The binder, a 121-residue nanobody, covers a helix, a neighbouring strand, the loop between them and part of the C-terminal tail of its target, a Bacteriophage T5 Orf172 DNA-binding domain-containing protein from Marseillevirus. All structures are computational models, and all effects on binding are predicted from them rather than measured.

Target sequence: MGHVYLVSKPCFAENVVKVGKTESLVCRMRSYGKGATWYRICFTKDCHAKEKEIIKAFSKNFSLVEGNEYFSVSSVEEAIRIFDSTVTCTFTQEEDAPLF

Starting nanobody sequence: EVQLVESGGGTVQPGGSLRLSCEVSGTFIRIALMGWDRQAPGKQRELVATITNGGTINYADSVKGRFAISRDKDKNTVYLEMNNLKPEDTAVYYCDVIIKDLILGPHGFSWGQGTQVTVSS

The predicted pose of the binder on its target:
């Protein structure tokens, strides 16, 4: 049980985003700081497996900048579209229980 | 933009009680989660309690049975009732919020300046 997410920070270059997962959403969000922009947060039963699926999809469409999780994307909108095609989840379904 | 103002901190003797408040203001679509974390001297910041928009509550094990989180949705205010306080509870307490500031847009995480709680004899 956990979340997969798509996030950027002010210190990232333009159109660089990170794909990640967490089993402790609040702690993870705090570690990124106040200025982070969380384009998507999706609750999933197996966040480890789901993150791998998203990273695989991003690797086919975008360039890695650093490690396995940072991508230089053509646009944030395109990154969101690919994320959404891999993960069918809205925060609103789990809005009242983001820690499930 | 979101502002958080914590209040209610202070110095108490062991076994005492305090009630923290935090009011959230600014521009946002909704608050998804409100909560409290704390940072003691020389320690990492740790989550204390959370409450979701739907009322789901979670506590750190170290405060279960002693602390109670609640909120007033109409005022966008979260409270932390702290009872049977111990020296180990001495920390700066921060109010946290997860917000959604656009209908289909991103989420943000923010916290306030913090309020000092000191438990000493």

Residues are numbered sequentially along each chain, not by an antibody scheme. In the starting design, CDR3 residues I98 and F109 meet the target helix at V26, M29 and R30, while P106 and H107 lie along the target strand running from T37 to I41. Binder residues L33 and L47 also rest on target V26, and framework residues D37, R45 and W111 surround target R30, with D37 forming a salt bridge. This design is the initial running best.

After G108→D, the predicted affinity for the target is lower. The CDR3 glycine has no persistent contact with the target, and the aspartate candidate cannot be placed reliably, so contacts do not explain the loss. A charge may be poorly tolerated between H107 and F109, two binder residues that lie against hydrophobic side chains.

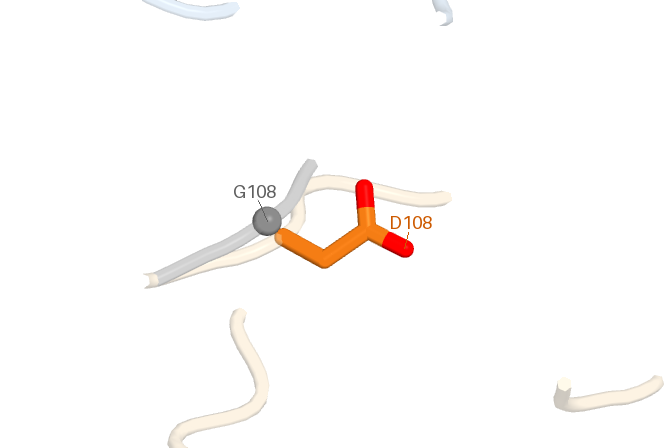
Close-up of G108→D, with the old side chain in gray and the new in orange; target residues, blue in the close-ups, are too distant to be drawn here. Here and below, any dashes link polar atoms that lie close in one sampled model; the discussion ignores those that don't recur across predictions.

The H107→V/F109→L candidate's modelled grip on the target is looser than before. In the running best, H107 forms a backbone hydrogen bond with target W38 and leans on I41 and F91, while F109 covers target V26, M29 and R30. The candidate has no well-defined binding mode. Smaller aliphatic side chains may fill these sites less well than rings, although the two effects cannot be separated.

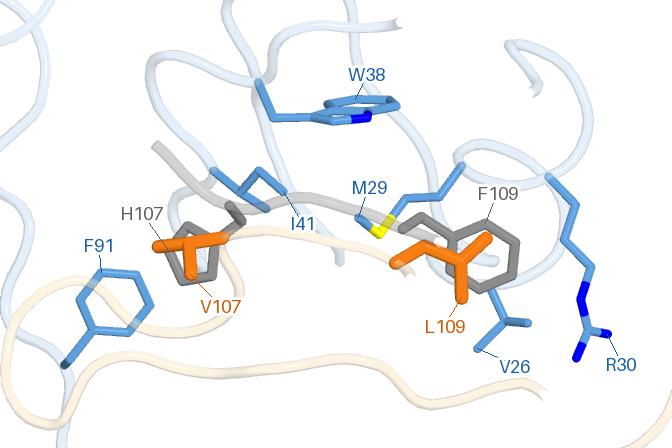
H107→V/F109→L, shown with target V26, M29, R30, W38, I41 and F91.

In terms of predicted binding, G54→T/F109→K is a large step backward from the running best. G54 in CDR2 makes no lasting contact, whereas F109 sits directly on the target helix. The new complex is too uncertain to interpret, but lysine is the likelier cause, since it would bring a positive charge onto a hydrophobic patch beside target R30.

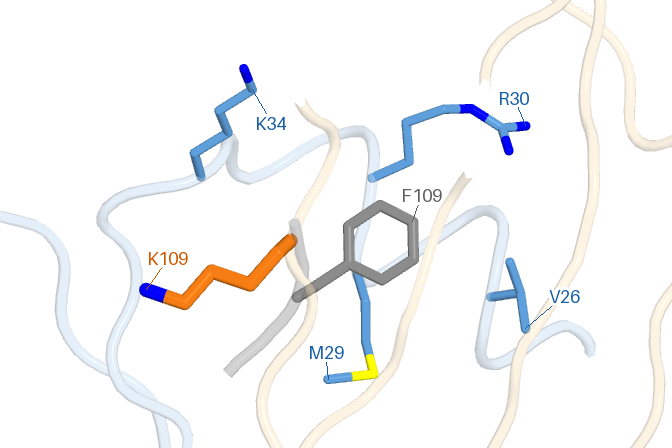
F109→K, laid onto the earlier design's pose, with target V26, M29, R30 and K34.

After I98→T, the computed affinity is much lower. This CDR3 isoleucine lies against target M29, and with threonine the model finds no dependable placement for the binder. Threonine keeps the β-branch but is shorter and polar, which suggests that the methionine needs a larger nonpolar partner.

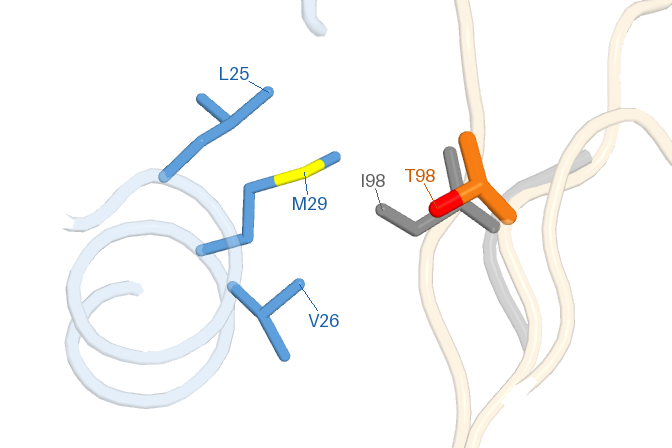
I98→T beside target L25, V26 and M29.

The R30→N/G108→A candidate is predicted to grip the target more tightly than before. In CDR1, binder R30 gives up a salt bridge with target E95, and the asparagine finds no stable partner. In CDR3, alanine adds a methyl group that grazes target A36 and W38, and it may also restrict a flexible backbone. Neither substitution can be credited alone, but the salt bridge appears dispensable. Both are carried forward.

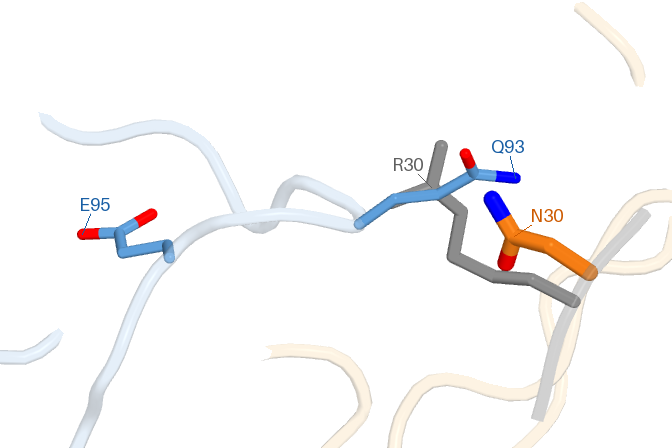
R30→N in the binder, with target Q93 and E95.

In terms of modelled binding, F28→G/H107→Y is a large improvement over the running best. Binder position 28, in CDR1, has no consistent contact before or after. Y107 retains the backbone hydrogen bond to target W38 and the contact with I41, and it also rests against and hydrogen-bonds to target E94. The larger ring is a plausible source of the gain, although an effect of glycine on CDR1 cannot be excluded. Both substitutions join the running best.

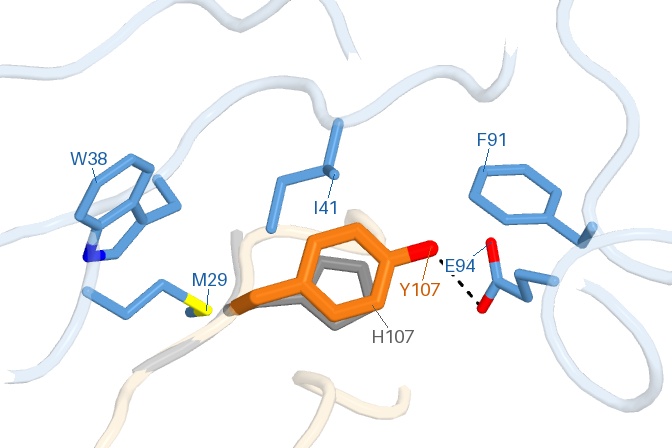
H107→Y among target M29, W38, I41, F91 and E94.

After F109→E, the expected affinity is much lower. The glutamate forms a salt bridge with target R30, but the ring's packing across V26, M29 and R30 disappears. Binder A32 and Y107 pick up contacts with target F91 without rescuing the candidate. Charge pairing apparently cannot replace hydrophobic coverage of this helix.

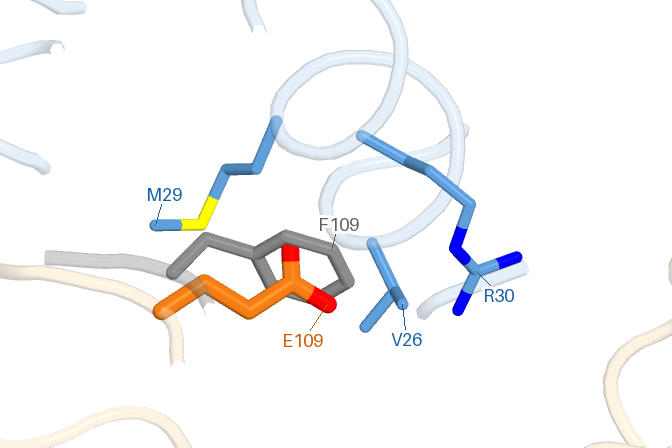
F109→E with target V26, M29 and R30.

The G105→L candidate's predicted hold on the target is looser than before. At this CDR3 position, a glancing contact with target Y39 gives way to an equally faint one with T92. The contacts say little about the loss, although leucine seems to add bulk without finding a surface to bury it against.

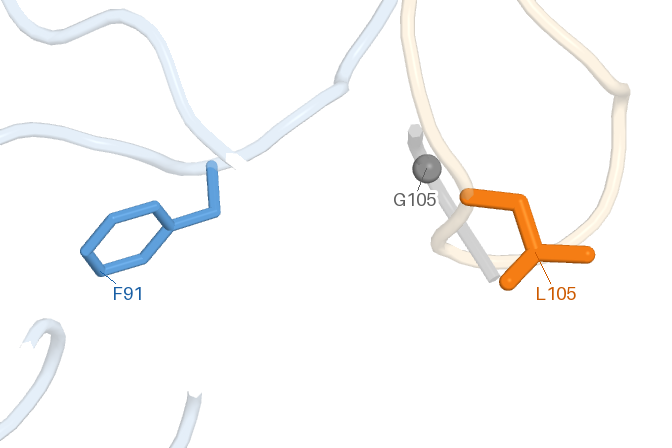
G105→L near target F91.

For computed binding, Y107→K is a major step backward from the running best. Lysine only brushes target M29, W38 and I41, and the hydrogen bonds to the W38 backbone and to E94 are lost. The interface also shifts: binder F109 leaves target V26 as I98 reaches it, binder P106 meets target L25, and binder T52 hydrogen-bonds to target D96. A flexible, charged side chain probably cannot hold CDR3 against the strand as the ring does.

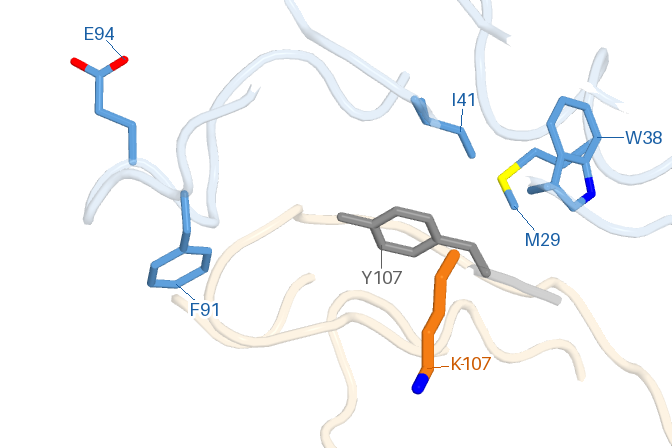
Y107→K, shown with target M29, W38, I41, F91 and E94.

After N53→Y/F109→W, the predicted affinity is far lower. The substitutions replace a CDR2 asparagine that hydrogen-bonds to target E95 and the phenylalanine that lies on the target helix. No trustworthy complex emerges. Tryptophan may be too large for the site, but the change in CDR2 could also be responsible.

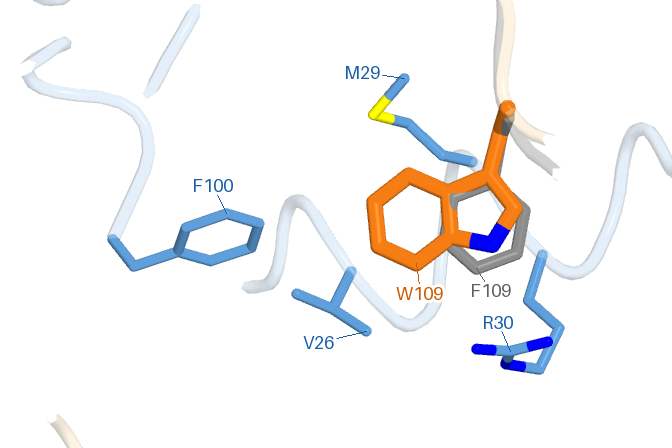
F109→W with target V26, M29, R30 and F100.

The Y107→L candidate's modelled grip is much looser than before. Leucine keeps the backbone hydrogen bond with target W38 and sits against I41 and F91, but it no longer engages E94, and binder L33 loses contact with target V26. Hydrophobicity and the backbone bond therefore seem insufficient, and the flat shape or reach of a ring may matter.

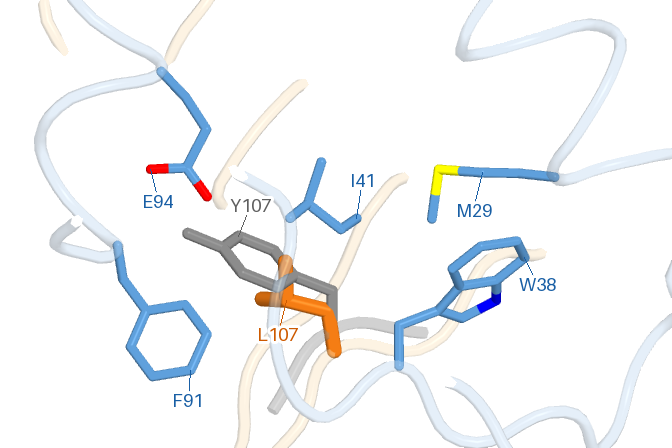
Y107→L among target M29, W38, I41, F91 and E94.

In terms of predicted binding, F109→E/S110→W falls far behind the running best. Binder S110 in CDR3 originally just skims target K34, and the candidate's position on the target is unresolved. Because F109→E is very unfavorable alone, removing the ring from the helix could account for the result, and the adjacent tryptophan does not make up for it.

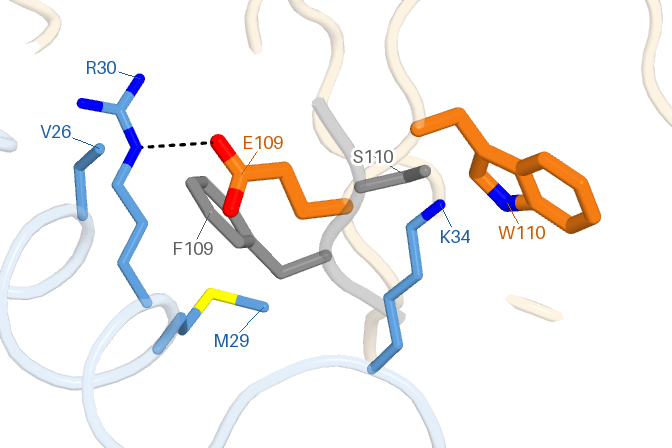
F109→E/S110→W with target V26, M29, R30 and K34.

After P106→T, the computed affinity for the target is higher. In the running best, this CDR3 proline contacts target T37, whereas threonine lies along T37, W38 and Y39. Threonine favors extended backbone conformations and lacks the constraint of the proline ring, so it may let the loop follow the target strand more closely. The substitution is carried forward.

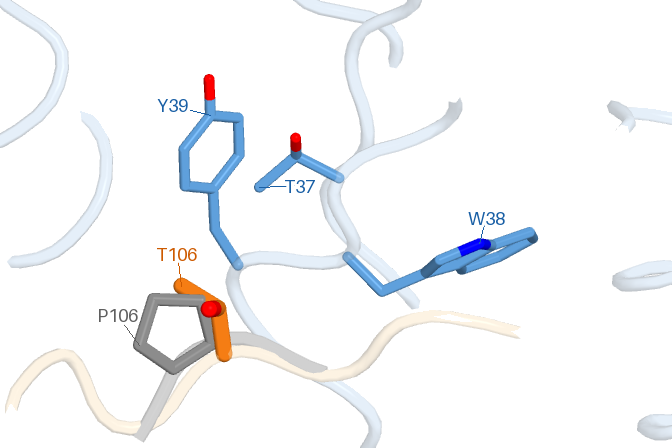
P106→T alongside target T37, W38 and Y39.

The I98→T/K100→L candidate is expected to hold the target much more loosely than before. Binder residue 98 leaves target M29 for L99, while residue 100, also in CDR3, trades a marginal contact with target E94 for one with T92. Binder L33 loses target V26, although target R30 gains a salt bridge with binder D96 and packing from binder W111. Given the result for I98→T alone, uncovering M29 is the likely cause.

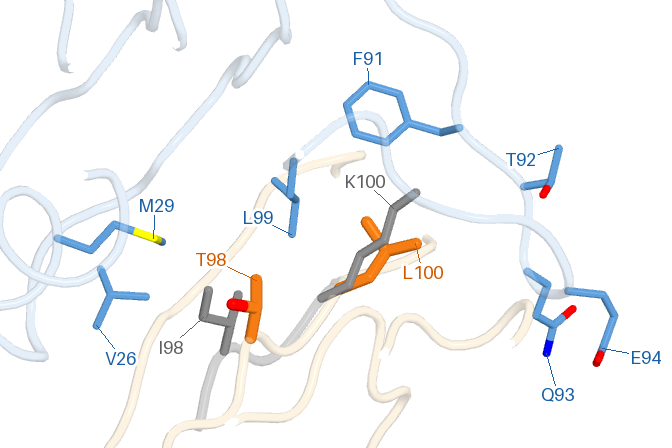
I98→T/K100→L with target V26, M29, F91, T92, Q93, E94 and L99.

In terms of modelled binding, T50→V/F109→S is a step backward from the running best. In CDR2, threonine lightly touches target V26 and F100, and valine settles more firmly on F100. Serine, however, retains only target M29 from the patch that F109 covers. Binder D96 and W111 again engage target R30. The lost ring probably outweighs these additions, though the valine's own effect is not isolated.

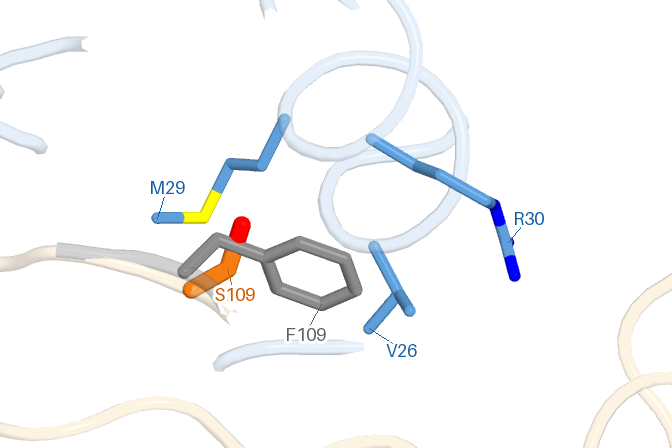
F109→S beside target V26, M29 and R30.

After K100→D/G105→Y, the predicted affinity is about the same. Aspartate drops the lysine's faint contact with target E94, tyrosine only grazes target Y39 and R40 as glycine does, and binder T106 loses its packing against target W38. Both positions appear peripheral, although opposing effects could cancel, and bulk at position 105 is evidently not always costly. The running best is unchanged.

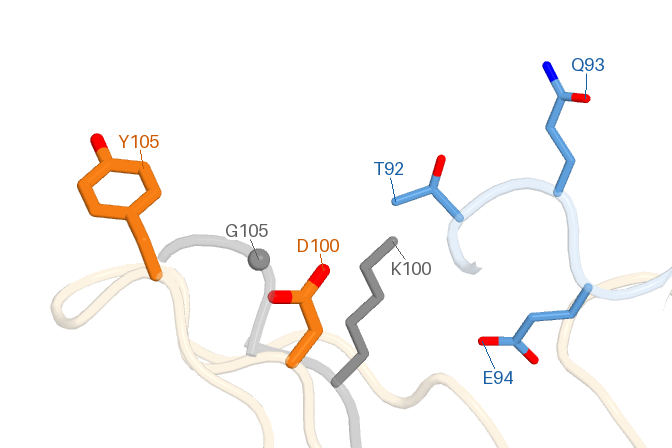
K100→D/G105→Y near target T92, Q93 and E94.

The Y107→F candidate's computed grip is neither appreciably tighter nor looser than before. Phenylalanine preserves the backbone hydrogen bond with target W38 and the packing against I41, and adds a contact with target L99, while binder W111 gains one with target R30. The tyrosine's hydrogen bond to target E94 is already absent from the running best, so the ring appears to matter more than the hydroxyl. Tyrosine is retained.

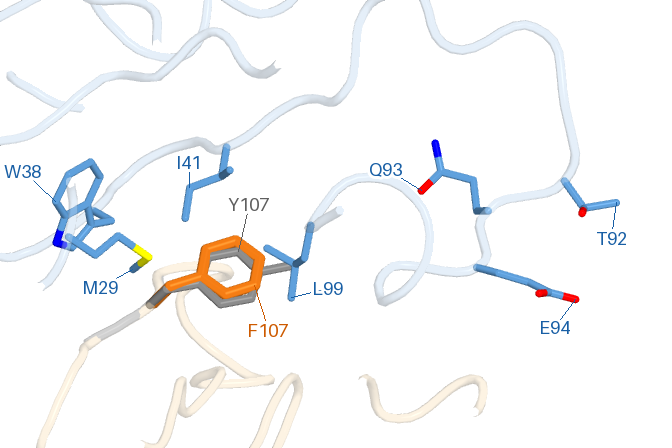
Y107→F with target M29, W38, I41, T92, Q93, E94 and L99.

The best design overall carries F28→G/R30→N/P106→T/H107→Y/G108→A. It is predicted to bind far better than the starting nanobody, and its interface is modelled with confidence.

Final nanobody sequence: EVQLVESGGGTVQPGGSLRLSCEVSGTGINIALMGWDRQAPGKQRELVATITNGGTINYADSVKGRFAISRDKDKNTVYLEMNNLKPEDTAVYYCDVIIKDLILGTYAFSWGQGTQVTVSS

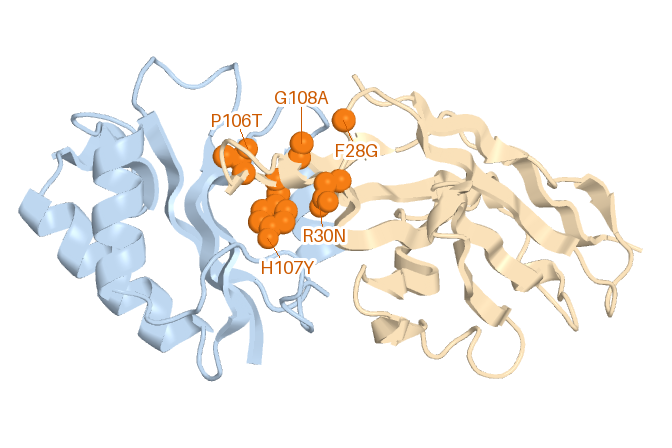
The whole final complex, with the target in pale blue, the binder in pale orange and the side chains that differ from the start as orange spheres.

The predictions favor a binder whose CDR3 covers the target helix with nonpolar side chains and runs closely along the neighbouring strand. On the helix, this means phenylalanine at binder position 109, over target V26, M29 and R30, and isoleucine at position 98, against M29. On the strand, it means threonine rather than proline at binder position 106 and tyrosine or phenylalanine at 107, where the backbone bonds to target W38 and the residue packs against I41. A small, uncharged residue suits position 108. Around this core, binder L33 and L47 contact target V26, binder L33 and N58 meet target F100, binder D37 pairs with target R30, and binder W111 lies on target G33 and K34, although no candidate tests these supporting positions.

The predictions disfavor a shorter, polar residue at binder position 98, lysine or leucine at 107, aspartate at 108 and leucine at 105. Every candidate that replaces F109 also fares worse, although only glutamate is tested alone. That case suggests that on this surface, aromatic packing should not be traded for a salt bridge.